# A helical minibinder against a DUF1722 protein from Salibacterium salarium

The target was a DUF1722 domain-containing protein from Salibacterium salarium, or possibly one domain of it.

Target sequence: MDIVQIQNLKLATALTEKIWAANKYDVMAKGYQYYKFCSSYSKSMTSFLDTQLMLQNIRLMRGKPYNIDAYVNTMEHMWGYIKKEATTEEKETFHHYLNRSKHLPYSTFYQWNGSLKQAYCFFHQLLQKYPNNYLKHSGILFPEKYSAEITNKEGIFVIRNDRVWKII

The site was largely helical. One stretch of the target presented Q33, Y34, K36, F37, S40 and Y41, and another presented L49, D50, L53, Q56, N57, L60 and M61. Loops supplied S44, T46, S47 and K64. A 75-residue minibinder faced this surface with its first two helices.

Starting binder sequence: MIFKKLLKLFKEIAKDYPLEPAFLILMLDILARRANSKERKIVQRYIKKVKEKDFTKKEVQKIALEFVKEMNKIN

A model of the two together, with the target as the first chain:
Amino acid sequence: MDIVQIQNLKLATALTEKIWAANKYDVMAKGYQYYKFCSSYSKSMTSFLDTQLMLQNIRLMRGKPYNIDAYVNTMEHMWGYIKKEATTEEKETFHHYLNRSKHLPYSTFYQWNGSLKQAYCFFHQLLQKYPNNYLKHSGILFPEKYSAEITNKEGIFVIRNDRVWKII
Amino acid sequence: MIFKKLLKLFKEIAKDYPLEPAFLILMLDILARRANSKERKIVQRYIKKVKEKDFTKKEVQKIALEFVKEMNKIN
């Protein structure tokens, strides 16, 4: 099917903000300074060029390697969405894994200690038990099946060449 | 007005973090698109400066703070 340019700036901006929301924790896990910049920039978009630059920023930040301290901090942020649903035992288990991860040396994400991998896997188990609509769209948690396709009452949209397009 | 908001954000990040050269160049490019003639000359000079050598993250942070200082003198 064909794609067309979006003519409505408010729509393009809202879609770009939605794309940012899906990627913000992946970016935060690479460095809080990247998150801070992208988050603040997303609130300052006033033109189609701004939306294109925002999408470019997101793409470039997604290509960066994870930083272990930033990753741990990001898991703490995501934990905030489900912590009140969790049992005391679940809280203790998650914090046990996460705290042990903070002090071990790493060279790559795949060589990270078992505690960090355990914290990640345990968090996914908690999400199956305590579903969260916001986190289910987060790219850091669902990287293999991440879709750039967005559907709303205005139509179906895709990201191509750092732009959002409408499918017709 | 948007330039001053972005410059404030730039200053806040530069104060708190060592910076990769590529990240500083990205932020400067964004500032340049919103800059007037005087501001753009300064921004472009600092983009060139960061590209001239293989600076460390701490050195790039220092360059970013020098940029903020120079930019504040003309506002």

All structures and outcomes described here were computed predictions, and none was measured in a laboratory. Each mutant was made from the best design so far and compared with it.

## The second helix and the edge of the first

The first edit was R to N at position 33, where the binder's arginine lay against the target's L53. Predicted affinity was higher, and this mutant became the best design so far. The asparagine touched the target's L49 and formed a hydrogen bond with D50, suggesting that a short amide suited this border between greasy and acidic residues.

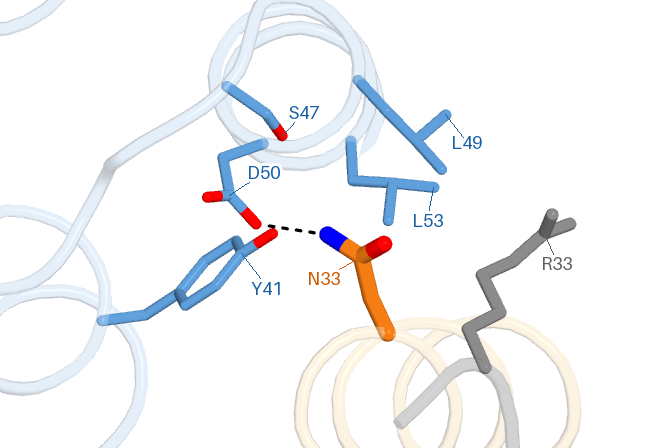
R to N at position 33 near the target's L49, D50 and L53, with the old side chain gray, the new one orange and target residues blue. The close-ups each come from a single predicted structure, whose polar contacts are dashed; the text follows the consensus of the predictions, so the two can differ.

The binder's K5 rested on the target's S40, and the next mutant changed K to E at position 5. It came out behind in the prediction and was dropped. Glutamate only grazed S40, perhaps because it lacked the reach of lysine's hydrocarbon stem.

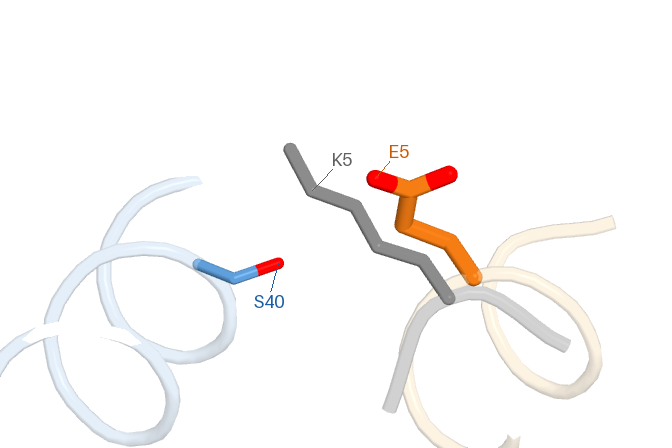
K to E at position 5, with the target's S40.

An edit of L to F at position 26 replaced a leucine that contacted the target's L53, Q56, N57 and L60. Predicted affinity was essentially unchanged, so the leucine stayed. The ring kept L53 and N57 but exchanged Q56 and L60 for F37 and C38, while the binder's F23 traded the target's M61 for F37. Gains and losses may have cancelled.

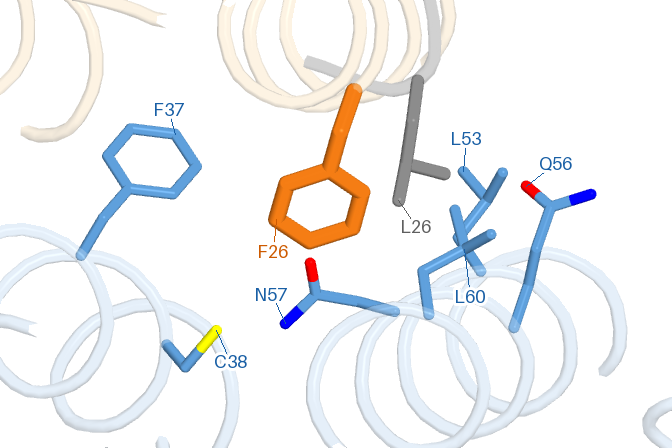
L to F at position 26, among the target's F37, C38, L53, Q56, N57 and L60.

## The target's S44 loop and the patch around F37

The binder's R34 made hydrogen bonds to the target's S44 backbone and T46, and a salt bridge with D50. Changing R to H at position 34 was predicted to weaken binding greatly, and the edit was set aside. Histidine formed a hydrogen bond with D50 but no longer engaged the loop, and the binder's L6 and I13 lost contact with the target's F37 and Q33, respectively. In this background, the shorter side chain may have let the first helix slip.

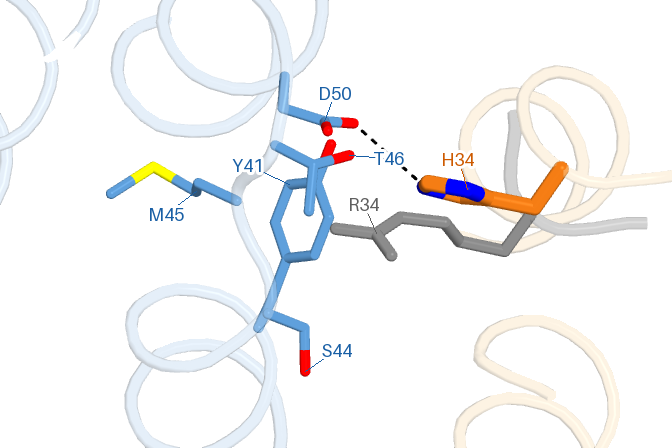
R to H at position 34, with the target's S44, T46 and D50.

In the first helix, the binder's I13 sat against the target's Q33, Y34 and F37. The mutant with I to E at position 13 was expected to be a far weaker binder and was discarded. No reliable bound arrangement emerged, plausibly because a charge was costly to bury beside aromatic rings.

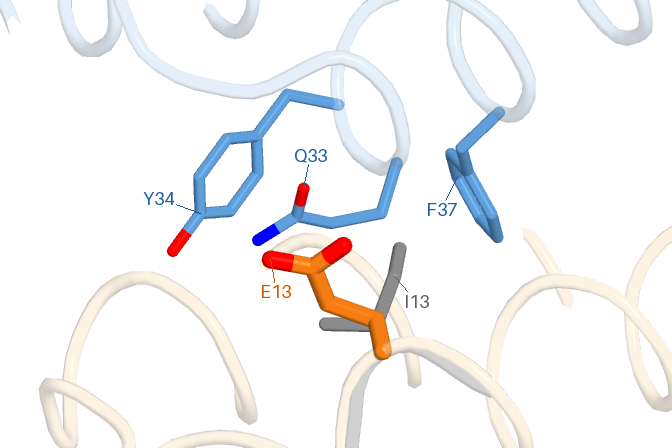
I to E at position 13, overlaid on the earlier design's pose beside the target's Q33, Y34 and F37.

The same isoleucine, with the same neighbours, was next edited from I to Y at position 13. This too fell far behind in the prediction and was not kept. Its placement on the target was again uncertain. Tyrosine may have been too bulky, which would mean that shape mattered here as well as polarity.

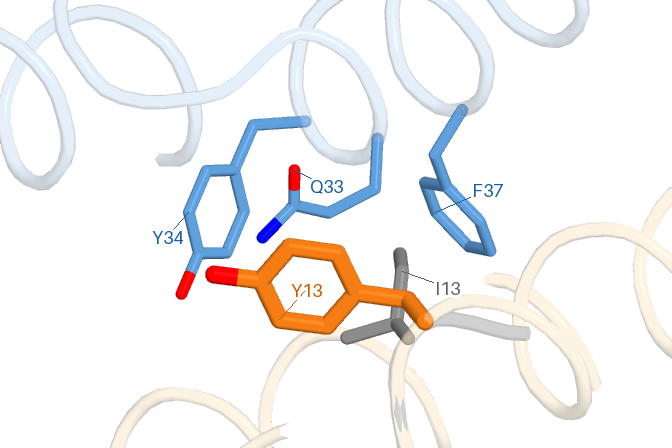
I to Y at position 13, superimposed on the earlier pose with the target's Q33, Y34 and F37.

With R to W at position 34, an indole replaced the arginine that linked the target's S44, T46 and D50. Predicted affinity was much lower, and arginine was retained. The complex could not be placed with confidence. A large, mostly nonpolar ring was probably a poor partner for this polar corner.

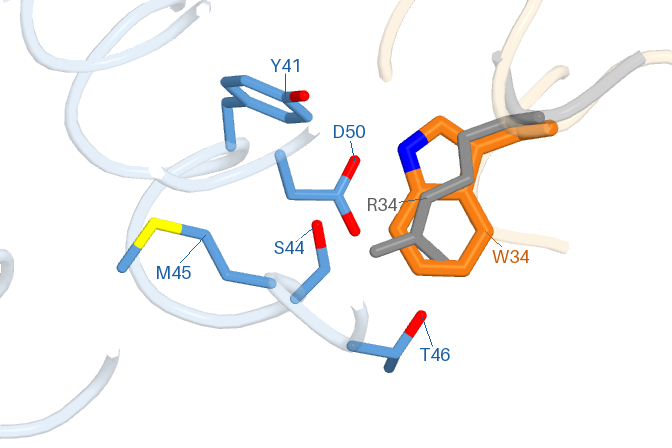
R to W at position 34, laid onto the earlier pose near the target's S44, T46 and D50.

## The third helix and the middle of the interface

The edit V to A at position 43 fell in the binder's third helix, where valine had no consistent contact with the target. It was predicted to improve binding and was carried forward. Alanine had no such contact either, so the interface offered no explanation, although an effect on the binder's own fold was possible.

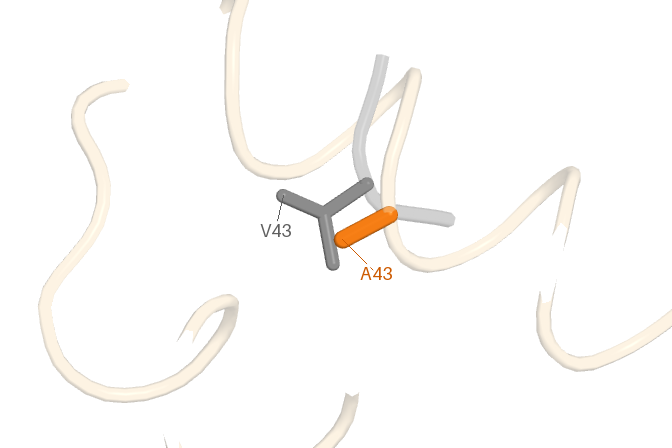
V to A at position 43, with no target residue close enough to be drawn.

In this new background, L to F at position 26 was tried again, with the leucine now touching the target's Q56, N57 and L60. The mutant came out behind in the prediction and was dropped. The ring reached the target's F37, C38, Y41, L53 and N57, but the binder's K5, F23 and N33 lost their respective contacts with S40, M61 and L53. In both attempts, phenylalanine seemed to redistribute packing without a net benefit.

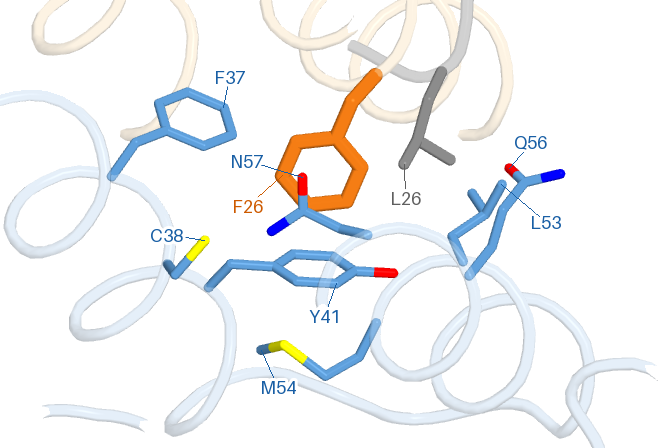
L to F at position 26, with the target's F37, C38, Y41, L53 and N57.

The binder's R34 now leaned on the target's S44 and formed a hydrogen bond with its backbone. R to L at position 34 was predicted to impair binding severely and was not adopted. Leucine settled against the target's Y41, and the binder's M27 gained contact with Y34. This nonpolar packing apparently could not replace a hydrogen-bond donor.

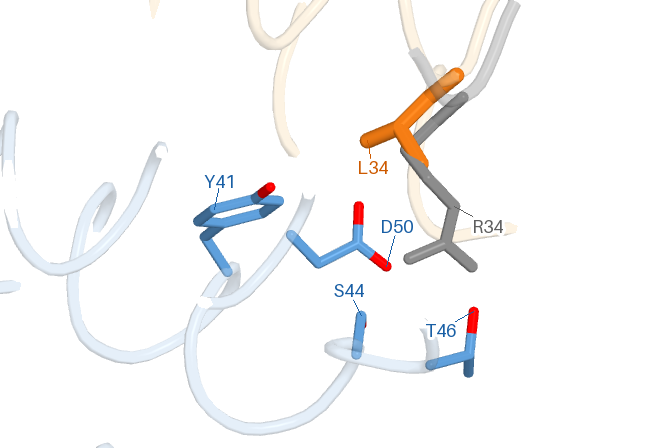
R to L at position 34, near the target's Y41, S44, T46 and D50.

Another mutant carried L to F at position 6, where leucine nestled among the target's F37, S40 and Y41. Its predicted affinity was far lower, so it was abandoned. The ring touched Y41 and S44 but left F37, and the binder's I2 and K5 came away from S44 and S40. The extra bulk probably displaced the start of the helix.

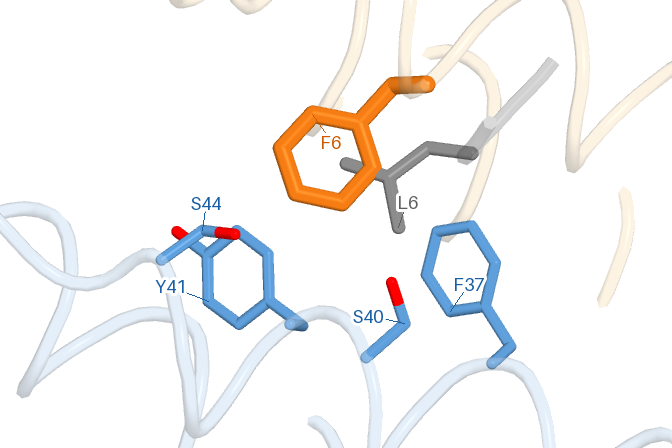
L to F at position 6, with the target's F37, S40, Y41 and S44.

## The region around the target's Y34 and K36

Two edits came together: A to L at position 22 and F to Q at position 23. The alanine had only brushed the target's L60, while the phenylalanine lay against Y34 and M61. The mutant was expected to be a much weaker binder, and neither edit was kept. It had no dependable binding geometry. Crowding at 22 or polarity at 23 could have been responsible, but their effects could not be separated.

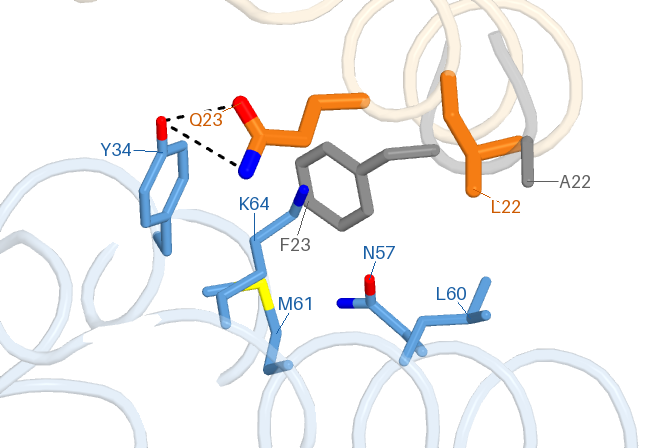
A to L at position 22 and F to Q at position 23, near the target's Y34, L60 and M61.

The edit E to A at position 12 removed the binder's salt-bridge partner for the target's K36. The mutant came out far behind in the prediction, and glutamate was retained. No convincing complex was obtained, suggesting that this charge pair helped to position the first helix.

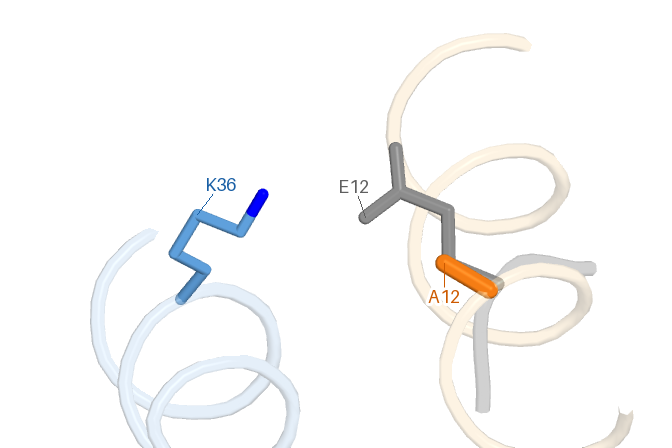
E to A at position 12, overlaid on the earlier pose with the target's K36.

## The faces of the two contacting helices

The binder's D29 made only glancing contact with the target's L53. An edit of D to R at position 29 was predicted to strengthen binding and entered the best design so far. Arginine merely skimmed L53 and Q56, so direct contacts explained little. Reversing the charge in the vicinity of the target's D50 may have helped.

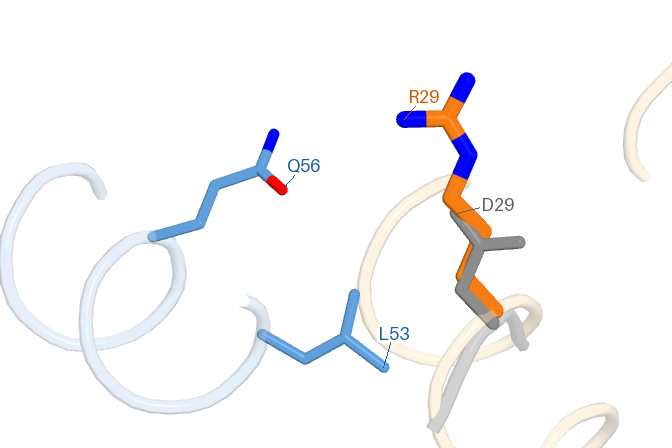
D to R at position 29, beside the target's L53 and Q56.

I to V at position 30 trimmed a binder side chain seated on the target's F37, Y41 and L53. Predicted affinity was lower, and isoleucine stayed. Valine kept the same partners and the binder's A22 gained the target's L60, but the binder's I13 and R34 lost packing against Y34 and S44. The missing methylene probably loosened the fit.

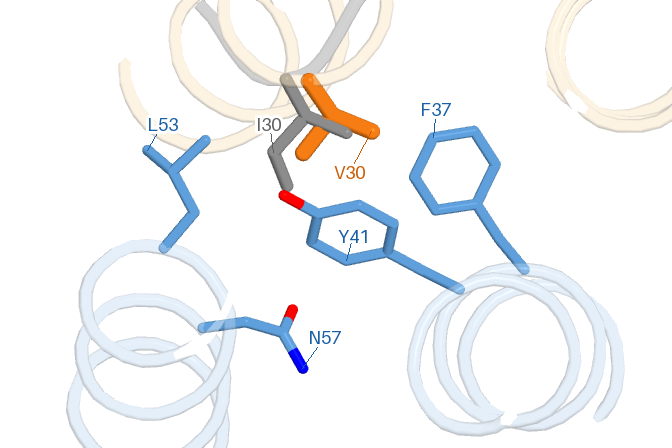
I to V at position 30, against the target's F37, Y41 and L53.

The next mutant combined E to D at position 12 with I to S at position 13, altering the salt bridge to the target's K36 and the packing on Q33, Y34 and F37. It was predicted to bind far more weakly and was discarded. Aspartate made no lasting contact, and serine touched only Q33. Elsewhere, the binder gained contacts with the target's L60 and C38 but lost packing on S40 and S44. Either shortening could have been costly, consistent with the earlier edits at these positions.

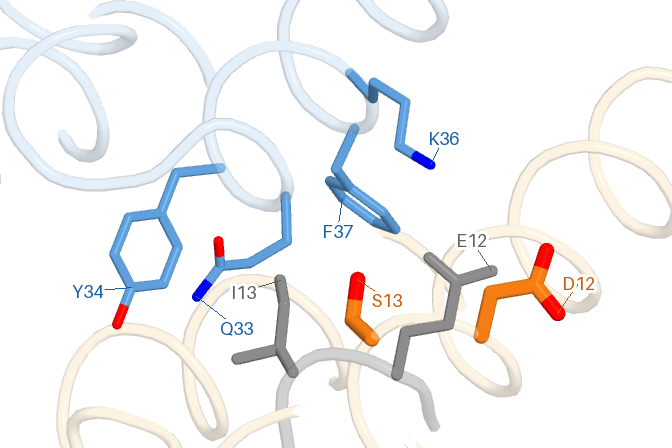
E to D at position 12 and I to S at position 13, with the target's Q33, Y34, K36 and F37.

The binder's L6, then resting on the target's F37 and Y41, was changed from L to Q at position 6. This was predicted to impair binding and was not carried forward. Glutamine kept both contacts and added a hydrogen bond to S40, from which the binder's K5 withdrew. The new bond probably did not repay the cost of burying an amide.

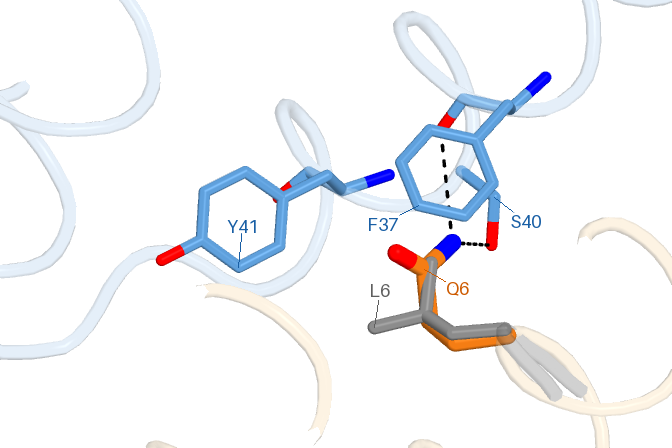
L to Q at position 6, with the target's F37, S40 and Y41.

F to I at position 23 was then paired with R to H at position 34. The phenylalanine had touched the target's Y34, L60 and M61, while the arginine engaged S44 and formed a salt bridge with D50. The mutant came out ahead in the prediction, and both edits were kept. Isoleucine retained Y34 and L60, and histidine formed a hydrogen bond with D50. The binder's M27 gained the target's Y34, while L26 lost L60. Histidine alone had fared very poorly in an earlier background, so its effect seemed to depend on context. A smaller residue at 23 may have let the helix settle differently, but neither edit could be credited alone.

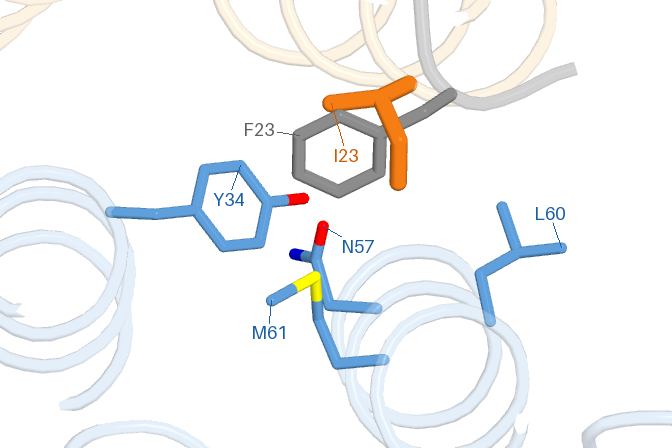
F to I at position 23, near the target's Y34, N57, L60 and M61.

## The whole interface

That mutant was the best design overall. It carried I23, R29, N33, H34 and A43, had a confidently modelled interface, and was expected to be a far stronger binder than the starting design.

Final binder sequence: MIFKKLLKLFKEIAKDYPLEPAILILMLRILANHANSKERKIAQRYIKKVKEKDFTKKEVQKIALEFVKEMNKIN

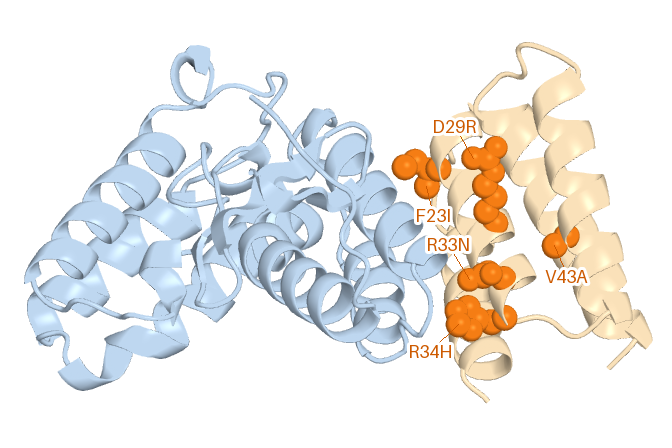
The final complex, with the target pale blue, the binder pale orange and side chains that differ from the start shown as orange spheres.

The predictions favored medium-sized aliphatic side chains over the target's Y34, F37, Y41 and L53, notably the binder's L6, I13, L26 and I30. Position 23 accommodated phenylalanine or, alongside H34, isoleucine against the target's Y34 and L60. Around this core, they favored glutamate at binder position 12 for the target's K36, lysine over glutamate at 5, arginine over aspartate at 29, and asparagine at 33 for the target's D50. Position 34 suited a polar hydrogen-bond donor: arginine, or histidine only in the final combination. Away from the interface, alanine was preferred to valine at 43.

The changes to avoid, according to the predictions, were aromatic or polar replacements at binder positions 6 and 13, phenylalanine at 26, a smaller residue at 30, loss of the salt bridge from 12, and leucine or tryptophan at 34.